The target is a nascent polypeptide-associated complex subunit alpha-like UBA domain-containing protein from Trebouxiophyceae, with the sequence: MSDETGANPEEKKDREKKEEDKALDTLTDVVEEKELDANKVKKAMTEMAAAQQKNREAQRLREKELAAVKVNPADIDIFASEFELDKKTAERRLREHKGDLRQALEACL

The starting design is a 70-residue minibinder: ESPLLRRKRRGLRSFIRGAKATLAALAASGSERSERLIPEKLREFVDEILLMISDTEEEMPKDKARRAAQ

Folding the sequences together gives this model.
């Protein structure tokens, strides 16, 4: 209740009432503007959480697909040696293209 | 047989390096004609790389080349 310091009521009835009405209008506008900003933040956080869940689900599906891909070890060696990648990176690149050396070459050139 | 294979692999790395440089130069030129060439050159380079790899494997058991193509 002490949102006003130094201005107290009984001495200035008519002027204080007008100033209180103006202060209330201003405070109401500020609260509404802050609620709109808070709603935008909540909406953004909700959209971000939904996007994260979709991203995690997509990553799990992609990990399953990548793990199921059979990759020729000779292709891994060639890709790593010729493109100067470590074997893990070369293997992942080939798995991302379903073990297709042509597609992997197209992506890395 | 082994020295020929080693020589072919050395040529492959040089070819890949040159192919990357050519594609980078086409992209950097920014001209419409050069950018139209990028997909065509990329396909040609990949075709050649695959042929060079296949020629190397043909001097080895063909079963490995067939499995790689599957």
């Amino acid at each position: 209740m002490s949102d006003e310091t130094g201005a107290n009521p009984e001495e200035k009835k008519d002027r204080e009432k007008k100033e209180e009405d103006k202060a209330l209008d201003t405070l109401t506008d500020v609260v509404e503007e802050k609620e709109l900003d808070a709603n935008k933040v909540k909406k953004a956080m909700t959209e971000m959480a939904a996007a994260q869940q979709k991203n995690r689900e997509a990553q799990r599906l992609r990990e399953k697909e990548l793990a199921a891909v059979k990759v020729n070890p000779a292709d891994i060696d060639i890709f790593a040696s010729e493109f100067e990648l470590d074997k893990k990176t070369a293997e992942r690149r080939l798995r991302e293209h379903k073990g297709d050396l042509r597609q992997a070459l197209e992506a890395c050139l | 047989e082994s020295p020929l294979l080693r020589r072919k692999r050395r040529g492959l790395r040089s070819f890949i390096r040159g192919a990357k440089a050519t594609l980078a130069a086409l992209a950097a030129s920014g001209s419409e004609r050069s950018e139209r060439l990028i997909p065509e050159k990329l396909r040609e380079f990949v075709d050649e790389i695959l042929l060079m790899i296949s020629d190397t494997e043909e001097e080895m058991p063909k079963d490995k080349a067939r499995r790689a193509a599957q």

The site is mostly helical. The target's Ile78, Phe83, Leu101, Leu105 and Leu109 offer nonpolar surface, while Asp75, Asp77, Glu82, Glu106 and Arg102 supply charge. The binder meets them with its first and second helices. All structures and binding effects here come from model predictions, and experiments might show something different. Each variant is compared with the reference, the best design so far.

The first variant changes the binder's alanine 27 to arginine, at a first-helix position with no steady target contact. Predicted stability is essentially unchanged, and the starting design remains the reference. Arg27 hydrogen bonds to the backbone of target Leu109, but binder Ile49 loses its packing against that residue, so gain and loss may cancel.

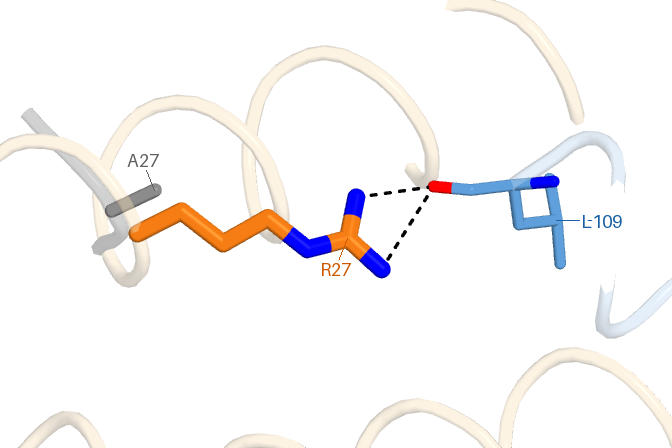
Alanine 27 to arginine near target Leu109, with the old side chain gray, the new one orange and the target blue. Only one of the repeated predictions is pictured each time, with dashes for its possible hydrogen bonds; only those that persist from model to model count as bonds in the text.

Binder Leu12, also in the first helix, rests against target Glu82. Changing leucine 12 to isoleucine has little predicted effect and is not kept. The isomer lies against the same glutamate, suggesting that either shape serves here.

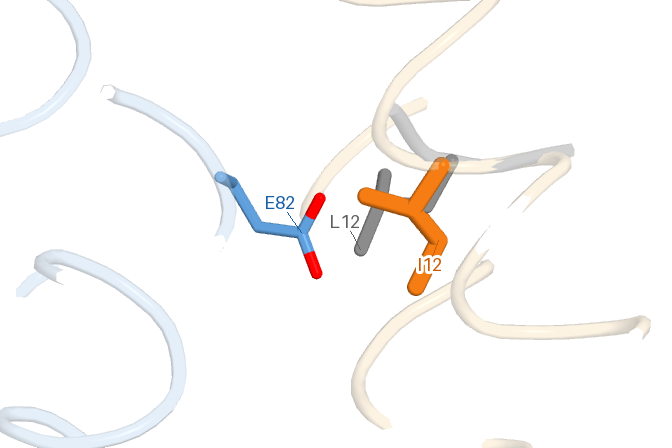
Leucine 12 to isoleucine beside target Glu82.

The next variant combines arginine 9 to asparagine, arginine 13 to asparagine, aspartate 47 to tryptophan and alanine 68 to asparagine. In the reference, Arg9 grazes target Glu82, while Arg13 forms a salt bridge with it and hydrogen bonds to target Ser81. Asp47 pairs with target Arg102, and Ala68 has no steady partner. The set is predicted to destabilize the complex greatly and is discarded. No reliable pose emerges. Losing the salt bridges is a plausible cause, though no single substitution can be blamed.

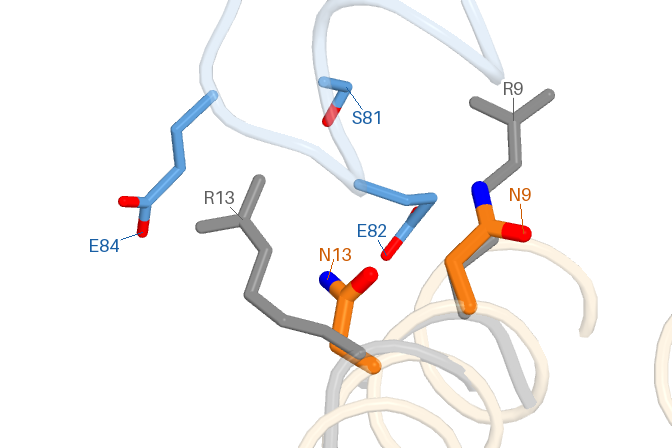
Arginines 9 and 13 to asparagine, overlaid on the reference pose near target Ser81, Glu82 and Glu84.

In the binder's second helix, arginine 43 to proline replaces a residue with no persistent target contact. The substitution is predicted to destabilize the complex, so arginine stays. The binder's placement becomes uncertain. Proline lacks the amide hydrogen that a helix needs, and it probably disturbs the segment carrying the binder's interface residues Leu42 and Val46.

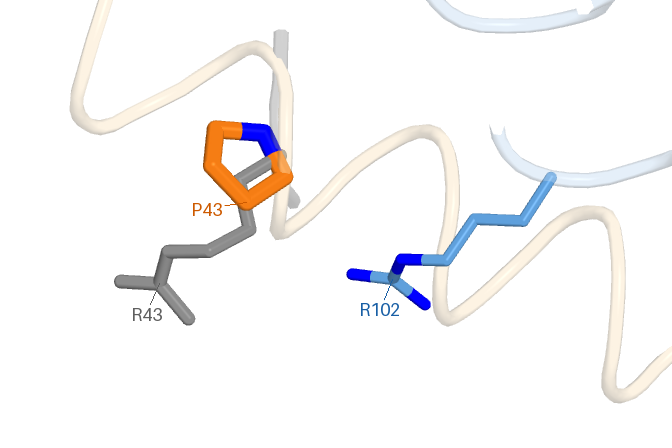
Arginine 43 to proline near target Arg102.

Farther along that helix, isoleucine 53 to glutamate alters a side chain that packs against target Ile78. Destabilization is predicted, and the variant is dropped. Its contacts cannot be assigned with confidence, but a carboxylate would likely pay a price for shedding water beside a nonpolar residue.

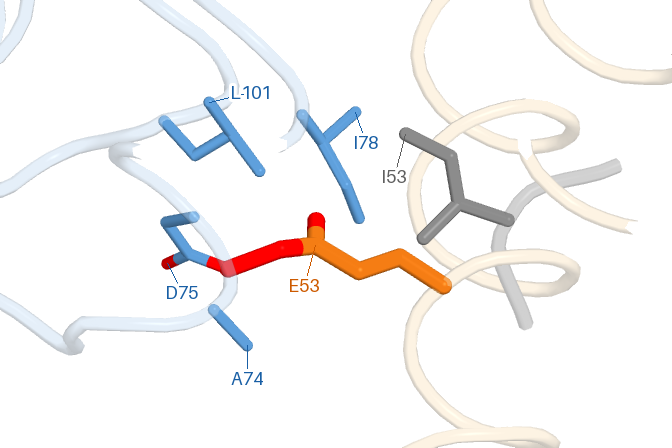
Isoleucine 53 to glutamate among target Ala74, Asp75, Ile78 and Leu101.

Binder Val46 nestles against target Arg102, Leu105 and Glu106. Changing valine 46 to arginine is predicted to destabilize the complex severely, and valine is retained. The model finds no dependable arrangement. Although Glu106 offers an opposite charge, the space probably suits a compact nonpolar group, and Arg102 may repel the newcomer.

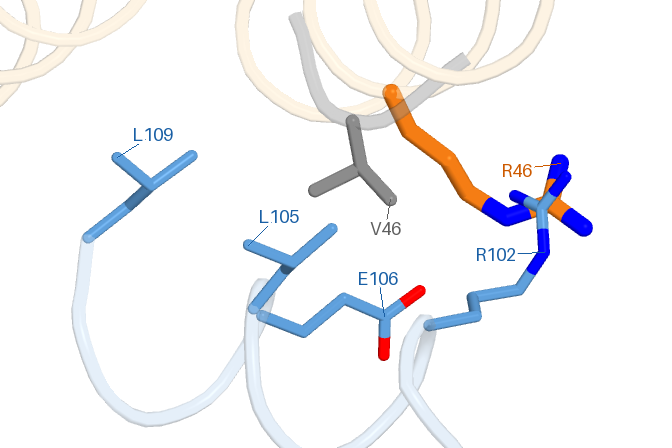
Valine 46 to arginine, overlaid on the reference pose with target Arg102, Leu105, Glu106 and Leu109.

A first-helix variant joins arginine 9 to lysine, leucine 12 to phenylalanine, isoleucine 16 to serine and leucine 23 to methionine. Arg9 brushes target Glu82, while Leu12, Ile16 and Leu23 lie against target Glu82, Phe83 and Leu109, respectively. Together the substitutions are predicted to destabilize the complex, and none is kept. The pose is unresolved. Serine may give up useful nonpolar packing, but its effect cannot be separated from the others.

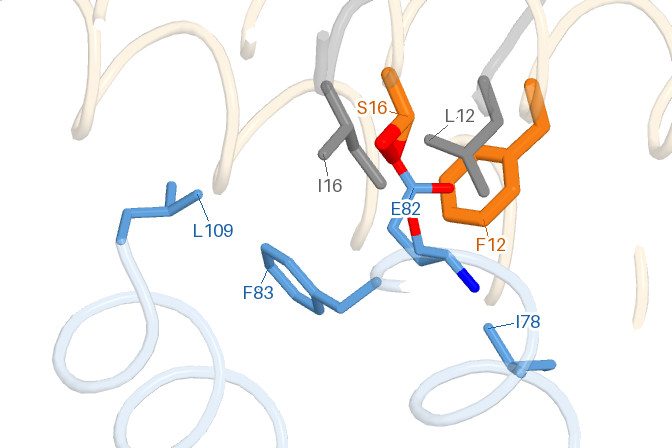
Isoleucine 16 to serine and leucine 12 to phenylalanine, with target Ile78, Glu82, Phe83 and Leu109.

Another combination changes isoleucine 16 to histidine, alanine 19 to valine, lysine 20 to methionine and alanine 68 to arginine. Ile16 and Lys20 touch target Phe83, and Lys20 also meets target Leu109, which Ala19 only skims. Ala68 makes no lasting contact. The prediction is a large destabilization, leaving the reference in place. With no trustworthy pose, one can only suggest that the reshaped first helix fits poorly over Phe83 and Leu109.

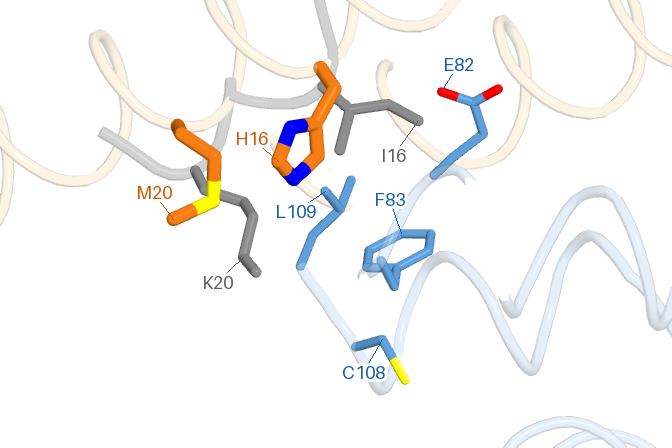
Isoleucine 16 to histidine and lysine 20 to methionine, overlaid on the reference pose with target Glu82, Phe83, Cys108 and Leu109.

Isoleucine 49 to glutamate changes a second-helix residue that leans on target Leu105 and Leu109. This variant is predicted to destabilize the complex strongly and is set aside. Its geometry is uncertain, but the likely difficulty is a charge buried against leucines, which offer it no hydrogen bonds.

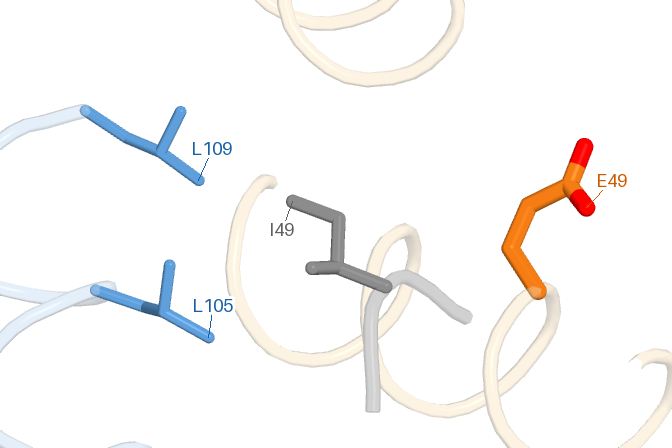
Isoleucine 49 to glutamate, overlaid on the reference pose with target Leu105 and Leu109.

Binder Arg13 hydrogen bonds to the side chain and backbone of target Ser81 and pairs with target Glu82. On its own, arginine 13 to isoleucine is predicted to destabilize the complex, so it is not adopted. No clear binding mode results. A hydrocarbon side chain can make none of those polar interactions, which probably explains the loss.

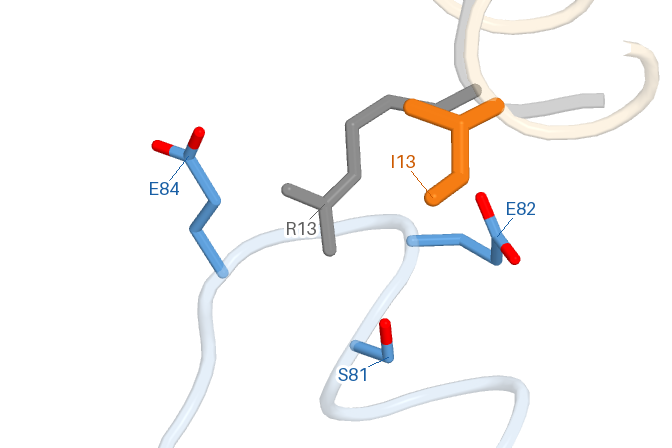
Arginine 13 to isoleucine near target Ser81, Glu82 and Glu84.

In the middle of the second helix, leucine 50 to arginine replaces a residue seated against target Leu101, Arg102 and Leu105. Marked destabilization is predicted, and leucine remains. The binder cannot be placed reliably. Arginine presumably brings positive charge into a nonpolar patch, close to another positive residue.

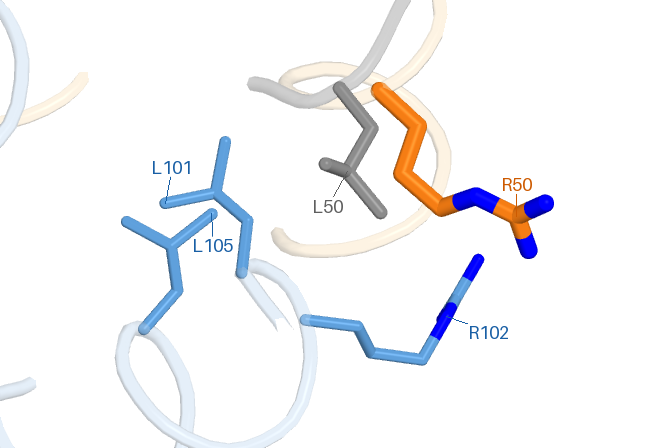
Leucine 50 to arginine, overlaid on the reference pose with target Leu101, Arg102 and Leu105.

Alanine 68 to glycine removes a methyl group from the binder's third helix, where it has no regular target contact. The change is predicted to be neutral, and the reference stands. Glycine also finds no partner, consistent with a position outside the interface.

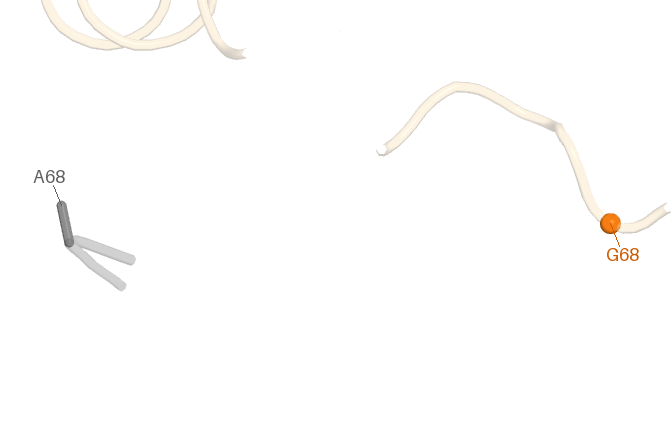
Alanine 68 to glycine, with the old binder overlaid on the new pose and no target residue close enough to draw.

Glutamate 57 to lysine reverses the charge of a second-helix residue that just reaches target Ile78. It is predicted to stabilize the complex, and the variant becomes the reference. Lys57 packs against target Ala74 and Ile78 and forms a salt bridge with target Asp75, while binder Ile53 gains contact with target Leu101. Lysine seems to suit this spot because its methylene groups cover nonpolar surface and its amino group attracts an aspartate that glutamate would repel.

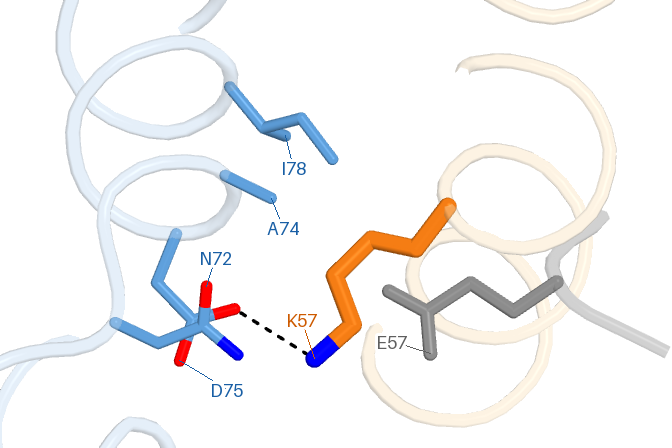
Glutamate 57 to lysine with target Asn72, Ala74, Asp75 and Ile78.

On this background, lysine 20 to glutamine alters the first-helix residue lying across target Phe83 and Leu109. Stabilization is predicted, and Gln20 joins Lys57 in the reference. Glutamine keeps only the Leu109 contact. Elsewhere, binder Arg9 gains a salt bridge with target Asp77, and binder Arg17 hydrogen bonds to the backbone of target Glu82, while a backbone hydrogen bond between binder Arg13 and that glutamate is lost. The benefit may therefore be indirect, arising from how the helix settles.

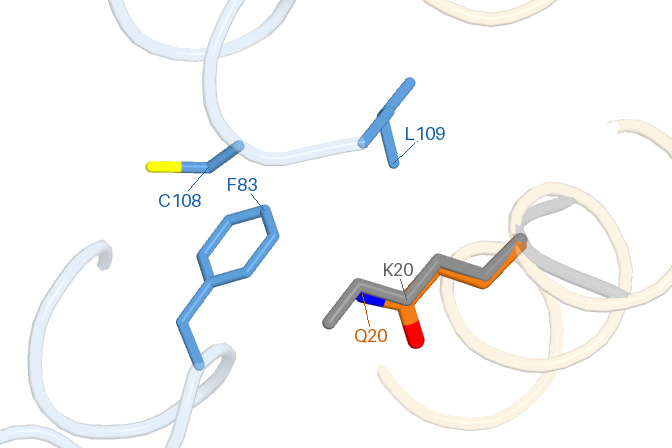
Lysine 20 to glutamine near target Phe83, Cys108 and Leu109.

Leucine 12 to phenylalanine now appears alone, at the binder position resting on target Glu82. The substitution is predicted to destabilize the complex and is not carried forward. Phe12 still meets Glu82, and binder Thr56 gains contact with target Ile78. However, the new interactions of binder Arg9 and Arg17 disappear, as does the packing of Lys57 on target Ala74. Since isoleucine is tolerated here, the larger ring may be nudging the binder out of position.

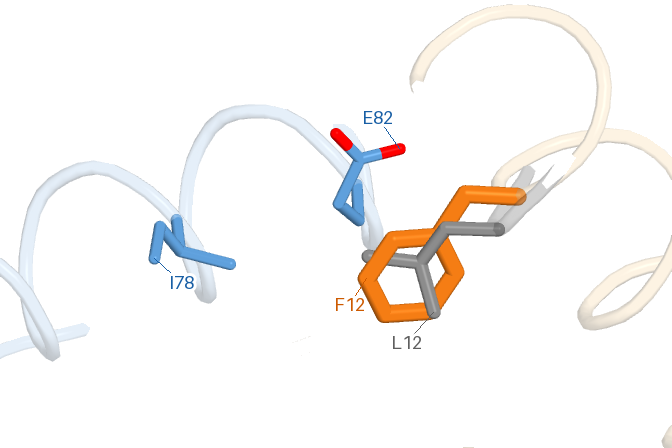
Leucine 12 to phenylalanine beside target Ile78 and Glu82.

Threonine 56 to isoleucine changes a second-helix residue with no steady target contact in the reference. This is predicted to stabilize the complex, giving a new reference. Ile56 packs against target Ile78, although binder Lys57 loses touch with target Ala74. Isoleucine keeps the branched shape of threonine while adding hydrocarbon, which likely extends the nonpolar interface.

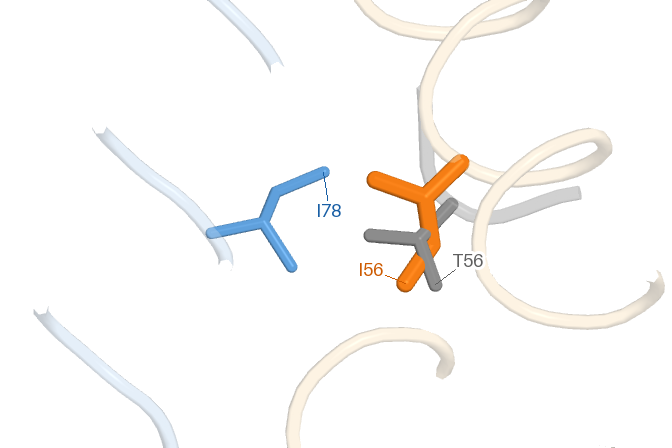
Threonine 56 to isoleucine beside target Ile78.

Nearby, glutamate 58 to arginine reverses another binder charge, at a position without a consistent target partner. Predicted stability hardly moves, and glutamate stays. Arg58 makes no steady contact either, suggesting that positive charge helps only where it can reach the target.

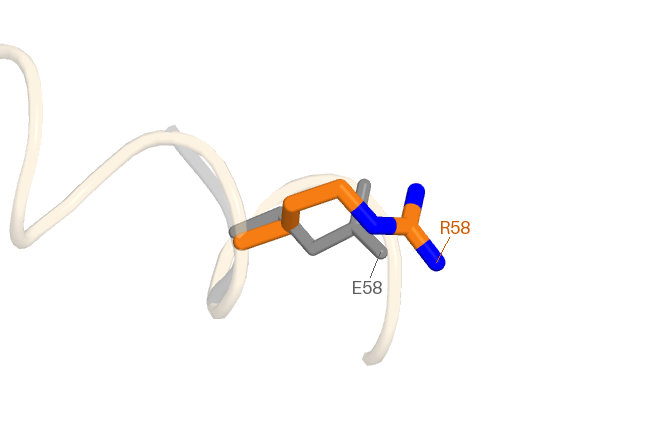
Glutamate 58 to arginine, with no target residue close enough to draw.

The next variant combines isoleucine 16 to valine, alanine 27 to arginine, isoleucine 49 to methionine and lysine 62 to glutamate. In the reference, Ile16 touches target Glu82 and Phe83, and Ile49 touches target Leu105 and Leu109. Ala27 and the third-helix Lys62 lack steady contacts. The combination is predicted to stabilize the complex and is adopted whole. Val16 only grazes Glu82, Arg27 hydrogen bonds to the Leu109 backbone, Met49 keeps both leucine contacts, and Glu62 stays unengaged. Binder Leu23 and Lys57 regain packing on target Leu109 and Ala74, respectively. Flexible methionine may preserve the Leu109 contact that isoleucine loses when Arg27 comes alone, but the credit belongs to the set.

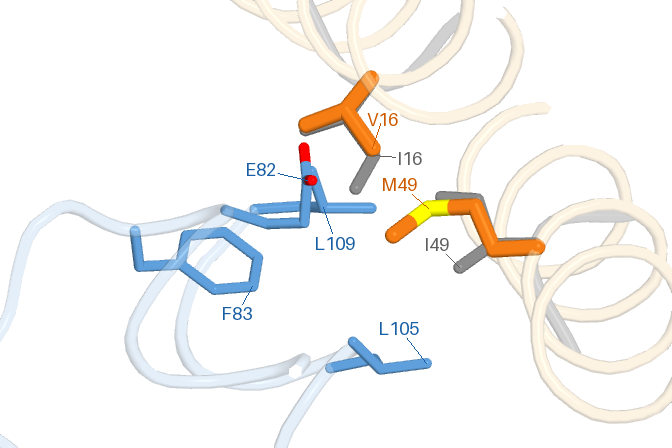
Isoleucine 49 to methionine and isoleucine 16 to valine, with target Glu82, Phe83, Leu105 and Leu109.

This variant is the best design overall, with a confidently modelled interface and a complex predicted to be far more stable than the starting one. It carries Val16, Gln20, Arg27, Met49, Ile56, Lys57 and Glu62 in the sequence: ESPLLRRKRRGLRSFVRGAQATLAALRASGSERSERLIPEKLREFVDEMLLMISDIKEEMPEDKARRAAQ

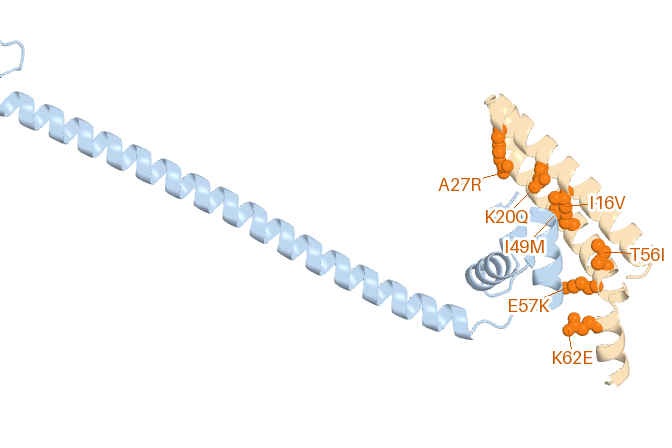
The whole complex, with the target pale blue, the binder pale orange and side chains that differ from the start as orange spheres.

Against this target, the predictions favor a nonpolar face on the binder's second helix. Leu42, Val46, Met49 or Ile49, Leu50 and Ile53 cover the surface formed by target Ile78, Leu101, Leu105 and Leu109, and isoleucine at position 56 is a favorable addition. Binder Leu23 on target Leu109 and binder Met60 on target Ala74 extend the packing, while position 12 does better with an aliphatic side chain than with phenylalanine.

Around that core, the predictions favor polar groups with partners in reach: Arg13 for target Ser81 and Glu82, Lys57 for target Asp75, and probably Asp47 for target Arg102, although that pair is never tested alone. Glutamine is preferred to lysine at binder position 20, and Arg27 can reach the backbone of target Leu109, though it brings no predicted gain by itself. The changes to avoid are charge at binder positions 46, 49, 50 and 53, proline within the second helix, and removal of Arg13.